A helical surface that mixes charged side chains with exposed leucines poses two chemical problems at once. A binder must cover the nonpolar groups, and it must offer polar partners to any charges that it shields from water. Here the surface belongs to a DUF6809 family protein from Oscillibacter, and the binder is an antibody Fv.

Target sequence: MLDYMCGLQAKFFHAPSFPDLEQEIATLHDELVQKMDRADRRKLLELGDLTDELCSRITLAGFTAGFKLAAGIAAELGIDGAYSFDEDEEKSAIRSMESEEN

Starting design: VH: EVQLVESGGGLVQPGGSLRLSCAASGFTSAFYEIHWVRQAPGKGLEWVASISSTGILISYADSVKGRFTISADTSKNTAYLQMNSLRAEDTAVYYCARFRYPFNFFGLFNPDYNDNYWGQGTLVTVSS VL: DIQMTQSPSSLSASVGDRVTITCRASQSVRKRLAWYQQKPGKAPKLLIYSASNLQSGVPSRFSGSRSGTDFTLTISSLQPEDFATYYCQQDYDIIYTFGQGTKVEIK

A model of the two together, with the target as the first chain:
Amino acid sequence: MLDYMCGLQAKFFHAPSFPDLEQEIATLHDELVQKMDRADRRKLLELGDLTDELCSRITLAGFTAGFKLAAGIAAELGIDGAYSFDEDEEKSAIRSMESEEN
Amino acid sequence: EVQLVESGGGLVQPGGSLRLSCAASGFTSAFYEIHWVRQAPGKGLEWVASISSTGILISYADSVKGRFTISADTSKNTAYLQMNSLRAEDTAVYYCARFRYPFNFFGLFNPDYNDNYWGQGTLVTVSS
Amino acid sequence: DIQMTQSPSSLSASVGDRVTITCRASQSVRKRLAWYQQKPGKAPKLLIYSASNLQSGVPSRFSGSRSGTDFTLTISSLQPEDFATYYCQQDYDIIYTFGQGTKVEIK
Repeated sequence: MLDYMCGLQAKFFHAPSFPDLEQEIATLHDELVQKMDRADRRKLLELGDLTDELCSRITLAGFTAGFKLAAGIAAELGIDGAYSFDEDEEKSAIRSMESEEN
Repeated sequence: EVQLVESGGGLVQPGGSLRLSCAASGFTSAFYEIHWVRQAPGKGLEWVASISSTGILISYADSVKGRFTISADTSKNTAYLQMNSLRAEDTAVYYCARFRYPFNFFGLFNPDYNDNYWGQGTLVTVSS
Repeated sequence: DIQMTQSPSSLSASVGDRVTITCRASQSVRKRLAWYQQKPGKAPKLLIYSASNLQSGVPSRFSGSRSGTDFTLTISSLQPEDFATYYCQQDYDIIYTFGQGTKVEIK
């Protein structure tokens, strides 16, 4: 994978927070862990680490897809000689943008 | 700005008690753990106790188990360490720290989850 | 409990030297090991998390690596501000443990 996209993500993507959901997750997690022995706590930690890795990979893929979409839109607008959204061309451009999801 | 401020240290006789406070401010996420870490003069770091942001998970080092109690008041964003039956070997600078929450990778892009914050330390001296 | 054994306990080095500090866990901690720097009279500062990830704002001369239960902190070219005590710490188990520390002194 190109490290270029990782660098762009690190600099420009700022994840939103979801405080209510995060609190619910923390509460359920802690209630379960409280009842677990050390071996099961370690397994849950490893599951969390794997889940976090999966989430990180999906998020980078989503960021990359968004970048490709924006580049495709910019190329279409430039190739078409700028903005030409009259009635018929507007409909075509919208369909093209919808089908160009990279 | 994120701050952790410890207070409550001082001189106490063996067998005595002290309560340390750790006031937190500037945090944007409740998804963290507060830890107490101590350092005896000229010695290394020793983890003492932790409490999760929910208040549900509490852990102690064997050296303090049964004598120290960690607690939190979420309405004041303050954690406490009640230290009873103090011994000379408990003499140390006590740091309050926010460690990365072990189950926090859902907040991977939230900088508060990835950062580690420490207070200035408060000195506890146990001597007769 | 998981014990963390650091070596050496101290070392003397000159500015520009390559410095290597090791930390061994008594059992597997996977990649859950952090490296801290502490200067006299100051609280510790996180350098490396998850064995090899550089904390934001930490100079790139710091790096971490893992081989099984053996972990290494490397300073590629020692700077004057790097004279400090370094600690490893595992966060794999509920009970966290630190290594004994390694003091890096000016030669």

All structures and outcomes are computed, and none has been confirmed by experiment. H: and L: mark the binder's heavy and light chains, and unprefixed residues belong to the target. Numbering is sequential along each chain and follows no antibody scheme.

## Mutant 1

L:p.Arg32Tyr/L:p.Ile94Met leaves predicted binding about the same. In CDR-L1, L:Arg32 rests on Leu45 and forms a salt bridge with Asp49. Tyrosine substitutes a hydrogen bond and broader packing, which may offset the lost charge pair. L:Met94 lies against Arg41, as isoleucine does. The starting design is retained.

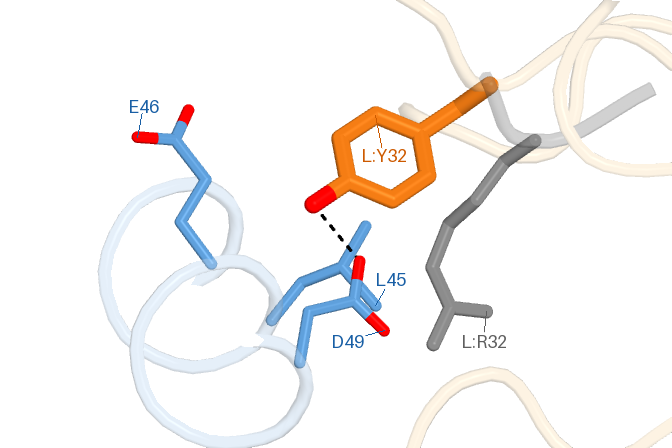
L:p.Arg32Tyr beside Leu45, Glu46 and Asp49, with the old side chain gray, the new one orange and target residues blue. Here and below, any dashes link polar atoms that lie close in one sampled model; a bond that most other predictions lack is treated as absent in the text.

## Mutant 2

H:p.Phe103Tyr/H:p.Phe105Arg/L:p.Asp93Asn is level with the start by the score and is not kept. H:Tyr103 still meets His29 and adds Leu45, while either residue at H:105 only grazes the target. L:Asn93 trades salt bridges with Arg38 and Arg42 for a hydrogen bond to Arg42, a cost that the added packing may balance.

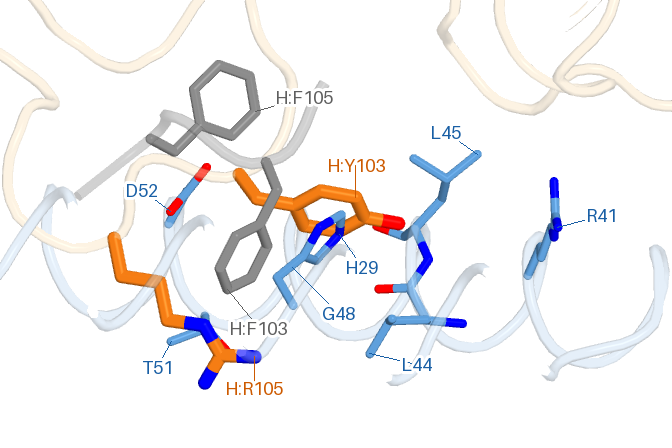
H:p.Phe103Tyr/H:p.Phe105Arg with His29, Leu45, Thr51 and Asp52.

## Mutant 3

With H:p.Phe103Tyr/H:p.Leu108Thr, predicted binding is essentially unchanged. The tyrosine again spans His29 and Leu45. H:Leu108 only brushes Ser56, whereas H:Thr108 makes a backbone hydrogen bond to Asp52. These extra CDR-H3 contacts bring no evident advantage, and the start stands.

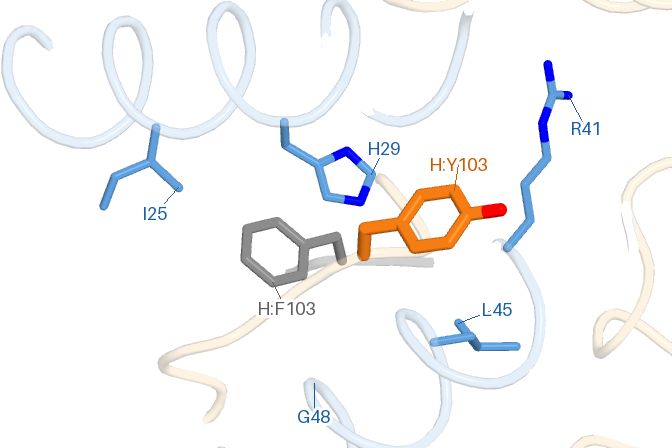
H:p.Phe103Tyr with Ile25, His29 and Leu45.

## Mutant 4

H:p.Ser52Asp/L:p.Tyr92Trp gives a large predicted loss and is discarded. Originally, H:Ser52 hydrogen-bonds to Asp30, and L:Tyr92 lies against Arg42 and hydrogen-bonds to Glu46. The mutant cannot be placed reliably on the target, so its contacts are unknown. Aspartate may repel Asp30, and the bulkier tryptophan lacks tyrosine's hydroxyl; either could be responsible.

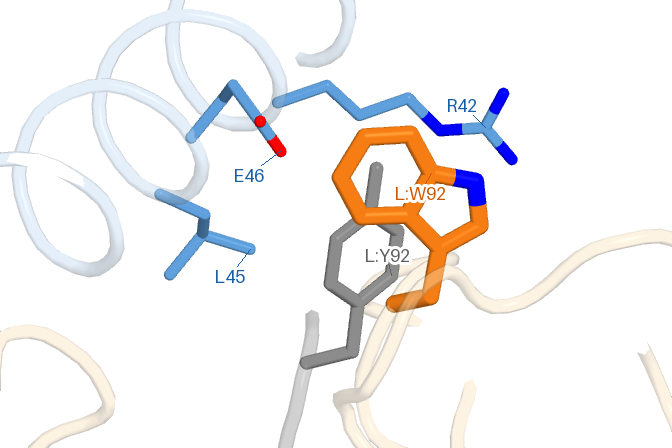
L:p.Tyr92Trp with Arg42, Leu45 and Glu46.

## Mutant 5

H:p.Phe103Leu/L:p.Asp91Lys/L:p.Ile94His is neutral by the score, leaving the start in place. H:Leu103 preserves the His29 contact and reaches Gly48. L:Lys91 gives up a marginal touch on Leu45, and L:His94 loosens the packing against Arg41. New heavy-chain contacts with Ala26 and Thr27 may compensate for this and for the lost hydrogen bond between L:Tyr92 and Glu46.

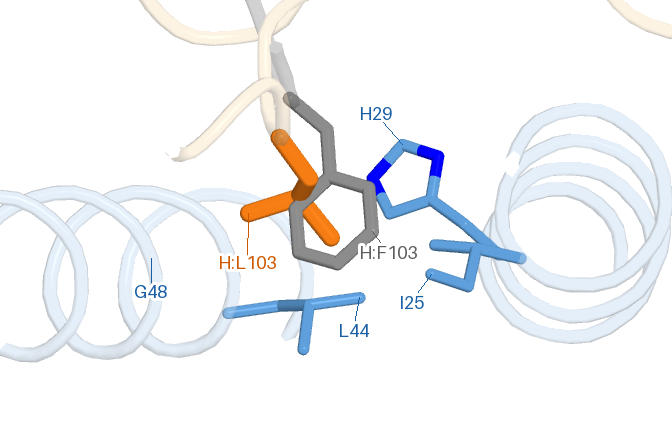
H:p.Phe103Leu with Ile25, His29, Leu44 and Gly48.

## Mutant 6

H:p.Pro102Arg/H:p.Phe109Thr/L:p.Arg30Lys is predicted to improve binding and becomes the best design so far. The long side chain of H:Arg102 settles against Leu45, which proline hardly reaches. H:109 exchanges a glancing contact with Ala15 for equally light ones with Asp52 and Ser56, and H:Phe106 now meets Cys55. L:Lys30 stays against Glu46 but lacks arginine's salt bridge. A better-seated CDR-H3 is a plausible cause, though no single mutation can be credited.

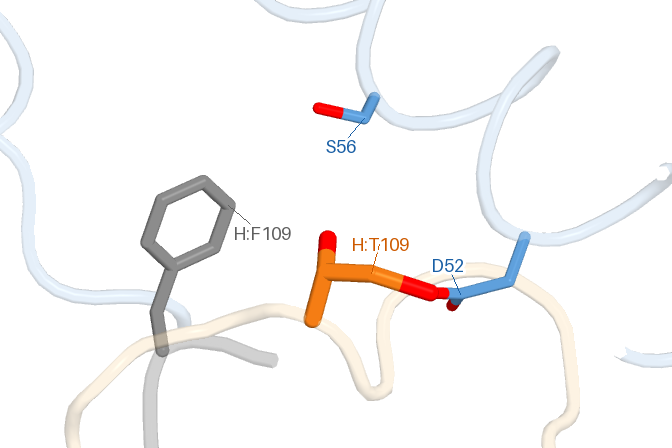
H:p.Phe109Thr near Asp52 and Ser56, with the old binder overlaid on the new pose.

## Mutant 7

Added to mutant 6, H:p.Phe31Tyr/H:p.Tyr113Leu brings a predicted loss and is dropped. In CDR-H1, H:Tyr31 keeps phenylalanine's contacts with Glu22 and Ala26 but loses Ile25. H:Tyr113 hydrogen-bonds to Glu22, which a leucine side chain cannot do, and H:Leu113 finds no stable partner. Either missing contact could contribute.

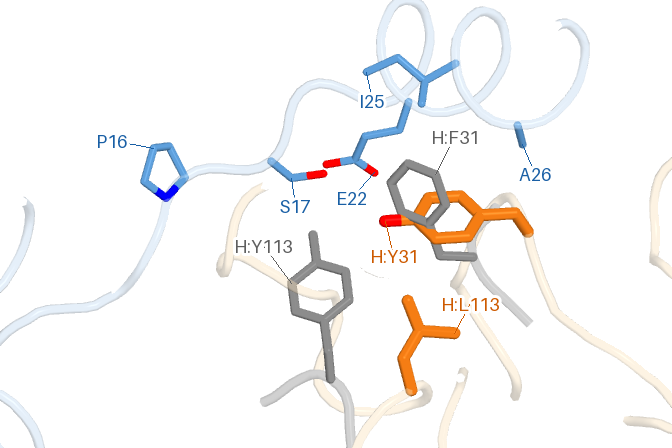
H:p.Phe31Tyr/H:p.Tyr113Leu with Glu22, Ile25 and Ala26.

## Mutant 8

H:p.Phe31Tyr/H:p.Thr109Pro yields a predicted gain over mutant 6, and both mutations are carried forward. H:Tyr31 leaves Glu22 and Ile25, lies across Ala26 and Asp30, and hydrogen-bonds to Asp30, a natural partner for a hydroxyl. H:Pro109 contacts His29, whereas threonine only skims Asp52 and Ser56. H:Asn110 also gains a hydrogen bond to the Gly48 backbone, and L:Tyr92 reaches Leu45.

Proline may hold CDR-H3 in a shape that suits the helices. Because mutant 7 carries the same tyrosine, that mutation alone does not ensure a gain.

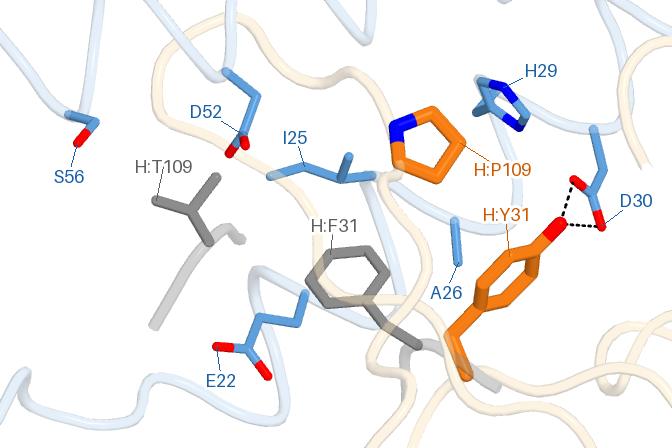
H:p.Phe31Tyr/H:p.Thr109Pro with Ala26, His29, Asp30 and Asp52.

## Mutant 9

H:p.Leu108Phe/H:p.Asn110Ile/L:p.Ile95Leu scores about the same as mutant 8, which remains the best design so far. H:Phe108 covers Leu44, Leu47 and Gly48, as leucine does, and adds Thr51. H:Ile110 replaces the hydrogen bond to Gly48 with packing, while L:Leu95 keeps the Arg38 contact. A new salt bridge from H:Arg102 to Asp52 may make up for the lost bond.

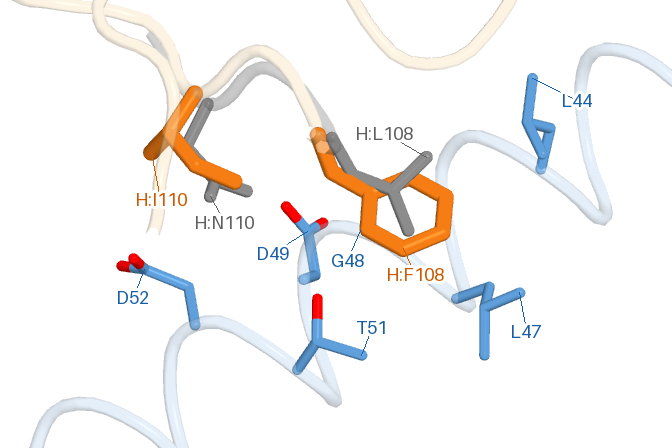
H:p.Leu108Phe/H:p.Asn110Ile with Leu44, Leu47, Gly48, Thr51 and Asp52.

## Mutant 10

L:p.Arg32Tyr/L:p.Ile95Leu is inferior to mutant 8 by the score and is set aside. Tyrosine again turns the Asp49 salt bridge into a hydrogen bond, and L:Leu95 still touches Arg38. The binder shifts, and H:Phe103 leaves Ile25, Ala26 and His29 for Gly48. The charge pair may matter more in this background than it does in mutant 1.

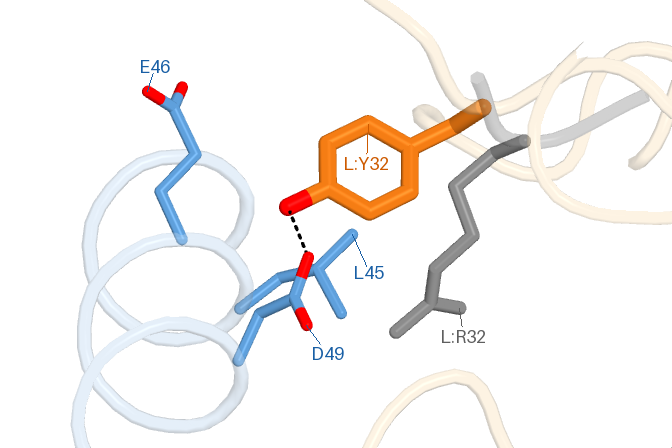
L:p.Arg32Tyr with Leu45, Glu46 and Asp49.

## Mutant 11

H:p.Ile58Lys/H:p.Asp115Arg/L:p.Arg32Tyr is predicted to impair binding, so mutant 8 stays. Neither heavy-chain position holds a lasting target contact before or after. L:Tyr32 once more forfeits the Asp49 salt bridge, and L:Tyr92 loses Leu45. Suspicion falls on the mutation shared with mutant 10, although the added positive charges could act indirectly.

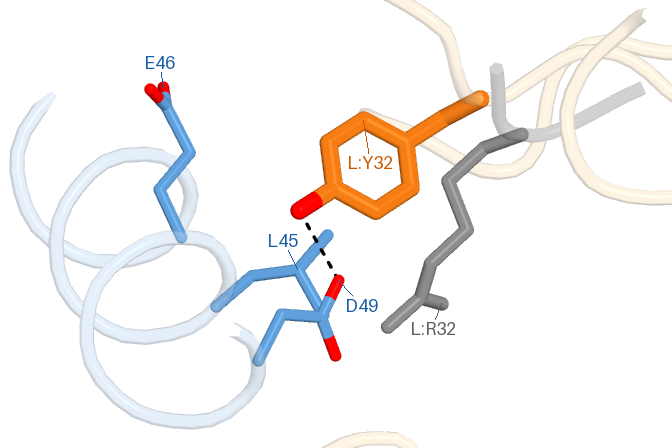
L:p.Arg32Tyr next to Leu45, Glu46 and Asp49.

## Mutant 12

H:p.Ala30His/H:p.Asn104Ser/H:p.Phe106Asn produces a large predicted loss and is rejected. In mutant 8, H:Asn104 hydrogen-bonds to Thr51 and touches Cys55, while H:Phe106 covers Thr51, Leu54 and Cys55. Their smaller, polar replacements scarcely reach the target, and H:His30 adds only a faint contact with Ser17. The binder moves, and H:Tyr31 loses Asp30. This suggests that the tip of CDR-H3 helps position the whole Fv.

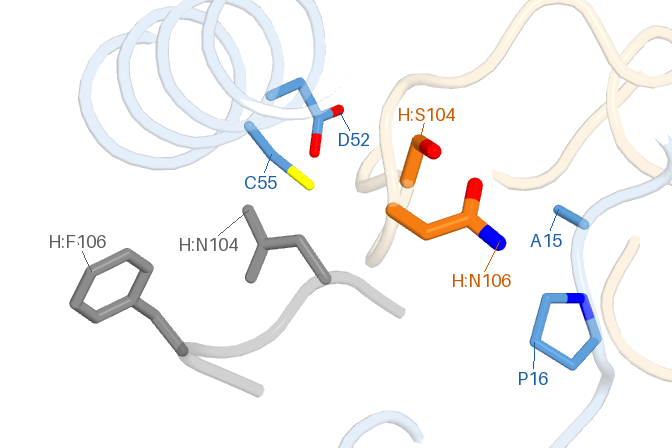
H:p.Asn104Ser/H:p.Phe106Asn near Asp52 and Cys55, with the old binder overlaid on the new pose.

## Mutant 13

H:p.Asn110Ile/L:p.Ile95Leu makes no appreciable difference to predicted binding and is not adopted. H:Ile110 lies against Gly48 and Asp52 without asparagine's hydrogen bond, and L:Leu95 remains on Arg38. Other residues may compensate: H:Asn104 now bonds to the Gly48 backbone, and H:Arg102 pairs with Asp52. Comparison with mutant 9 implies that leucine and phenylalanine serve about equally at H:108.

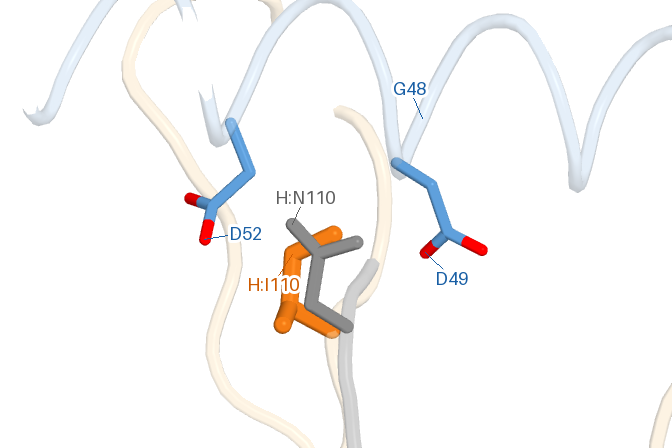
H:p.Asn110Ile with Gly48, Asp49 and Asp52.

## Mutant 14

H:p.Ala30Val/H:p.Phe106Ile roughly matches mutant 8 by the score and does not replace it. H:Ile106 retains Thr51 but gives up Leu54 and Cys55. H:Val30 meets Pro19, Glu22 and Gln23, where alanine has no steady partner. Either a smaller hydrophobic residue suffices at H:106, or the valine masks its cost.

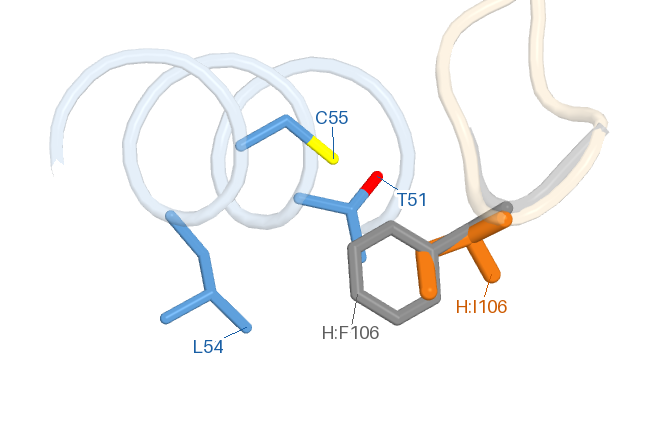
H:p.Phe106Ile with Thr51, Leu54 and Cys55.

## Mutant 15

H:p.Asn104Gly/H:p.Phe106Ile/H:p.Leu108Phe is far inferior by the score and is discarded. H:Gly104 loses the hydrogen bond to Thr51, and the pose changes. H:Ile106 moves from the Cys55 region to Ile25 and Ala26, and H:Phe108 leaves Leu44 and Leu47 for Asp52. Both of these substitutions are tolerated in other mutants, which points toward the flexible glycine. Mutant 12 also removes H:Asn104, but neither mutant isolates its effect.

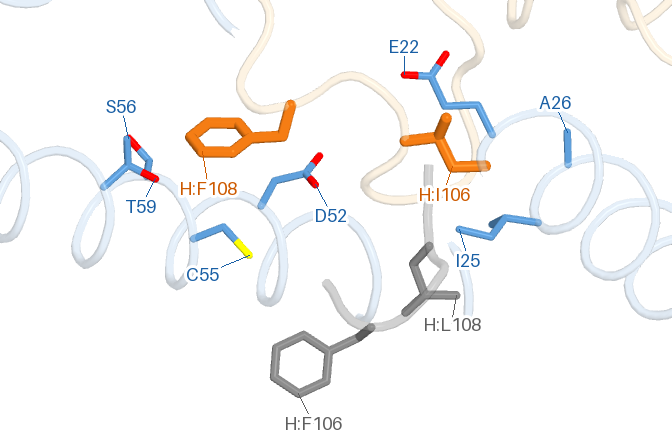
H:p.Phe106Ile/H:p.Leu108Phe near Ile25, Ala26, Asp52 and Cys55, with the old binder overlaid on the new pose.

## Mutant 16

H:p.Leu57Phe/L:p.Asp91Tyr/L:p.Ile94Tyr is predicted to impair binding severely and is not kept. H:Phe57 retains Asp30, Val33 and Gln34 and adds Arg41. L:Tyr94 stays on Arg41 but exchanges Arg38 for Val33 and Leu45, while L:91 remains marginal. Elsewhere, H:Ile56 loses Gln34 and H:Leu108 loses Leu44. Rings converging on Val33 and Arg41 may crowd the interface, although the contacts do not explain the size of the loss.

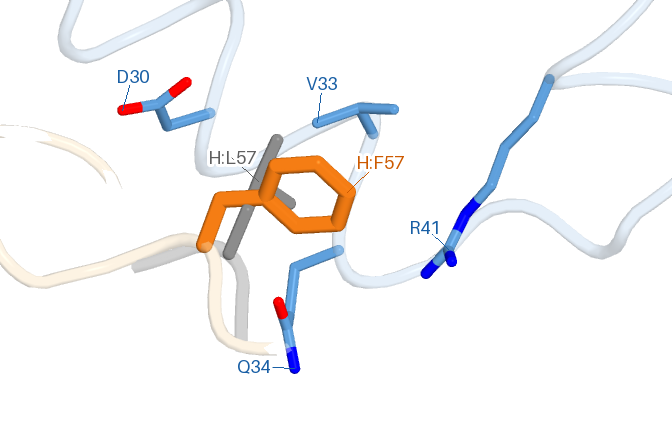
H:p.Leu57Phe with Asp30, Val33, Gln34 and Arg41.

## Mutant 17

For H:p.Ile56Asn/H:p.Leu57Trp, the predicted loss is large. In CDR-H2, H:Asn56 hydrogen-bonds to Asp30 and Gln34 but lacks isoleucine's packing against Asp30 and Glu31. H:Trp57 keeps Val33 and exchanges Asp30 and Gln34 for Arg41. H:Tyr31 also loses Ala26 and Asp30. The new polar contacts apparently cannot repay the disrupted fit along this helix.

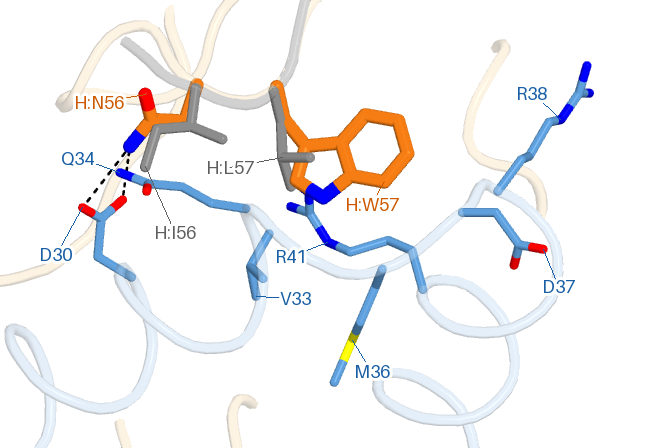
H:p.Ile56Asn/H:p.Leu57Trp near Asp30, Val33, Gln34 and Arg41, with the old binder overlaid on the new pose.

## The resulting design

Mutant 8 is the best overall, differing from the start by H:p.Phe31Tyr/H:p.Pro102Arg/H:p.Phe109Pro/L:p.Arg30Lys. It is far superior to the start by the score, and its interface is predicted with moderate confidence.

Final sequence: VH: EVQLVESGGGLVQPGGSLRLSCAASGFTSAYYEIHWVRQAPGKGLEWVASISSTGILISYADSVKGRFTISADTSKNTAYLQMNSLRAEDTAVYYCARFRYRFNFFGLPNPDYNDNYWGQGTLVTVSS VL: DIQMTQSPSSLSASVGDRVTITCRASQSVKKRLAWYQQKPGKAPKLLIYSASNLQSGVPSRFSGSRSGTDFTLTISSLQPEDFATYYCQQDYDIIYTFGQGTKVEIK

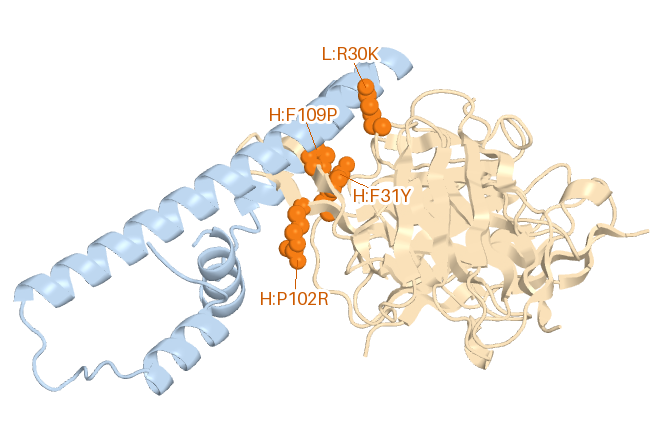
The final complex, with the target pale blue, the binder pale orange and side chains that differ from the start as orange spheres.

Around Asp30, the predictions favor neutral hydrogen-bond donors at H:Tyr31, H:Ser52 and H:Thr54, flanked by the aliphatic H:Ile56 and H:Leu57.

In CDR-H3, they favor nonpolar contact: H:Phe103 and H:Pro109 on His29, H:Phe106 by Leu54 and Cys55, and leucine or phenylalanine at H:108 over Leu44 and Leu47. The polar H:Asn104 appears to secure this loop at Thr51, whereas H:110 tolerates isoleucine.

On the light chain, they favor complementary charge, with L:Arg32 opposite Asp49 and, less strictly, L:Asp93 opposite Arg38 and Arg42. L:Tyr92 supplies both packing and a hydrogen bond at Glu46.

The predictions argue against an acid at H:52, large rings at H:57, shortening H:Asn104, and small polar residues at H:56 or H:106. Each of these changes is tested only alongside others, so each warning is an inference. Added contacts alone are a poor guide, since several mutants gain them and still show a predicted loss as established ones come apart.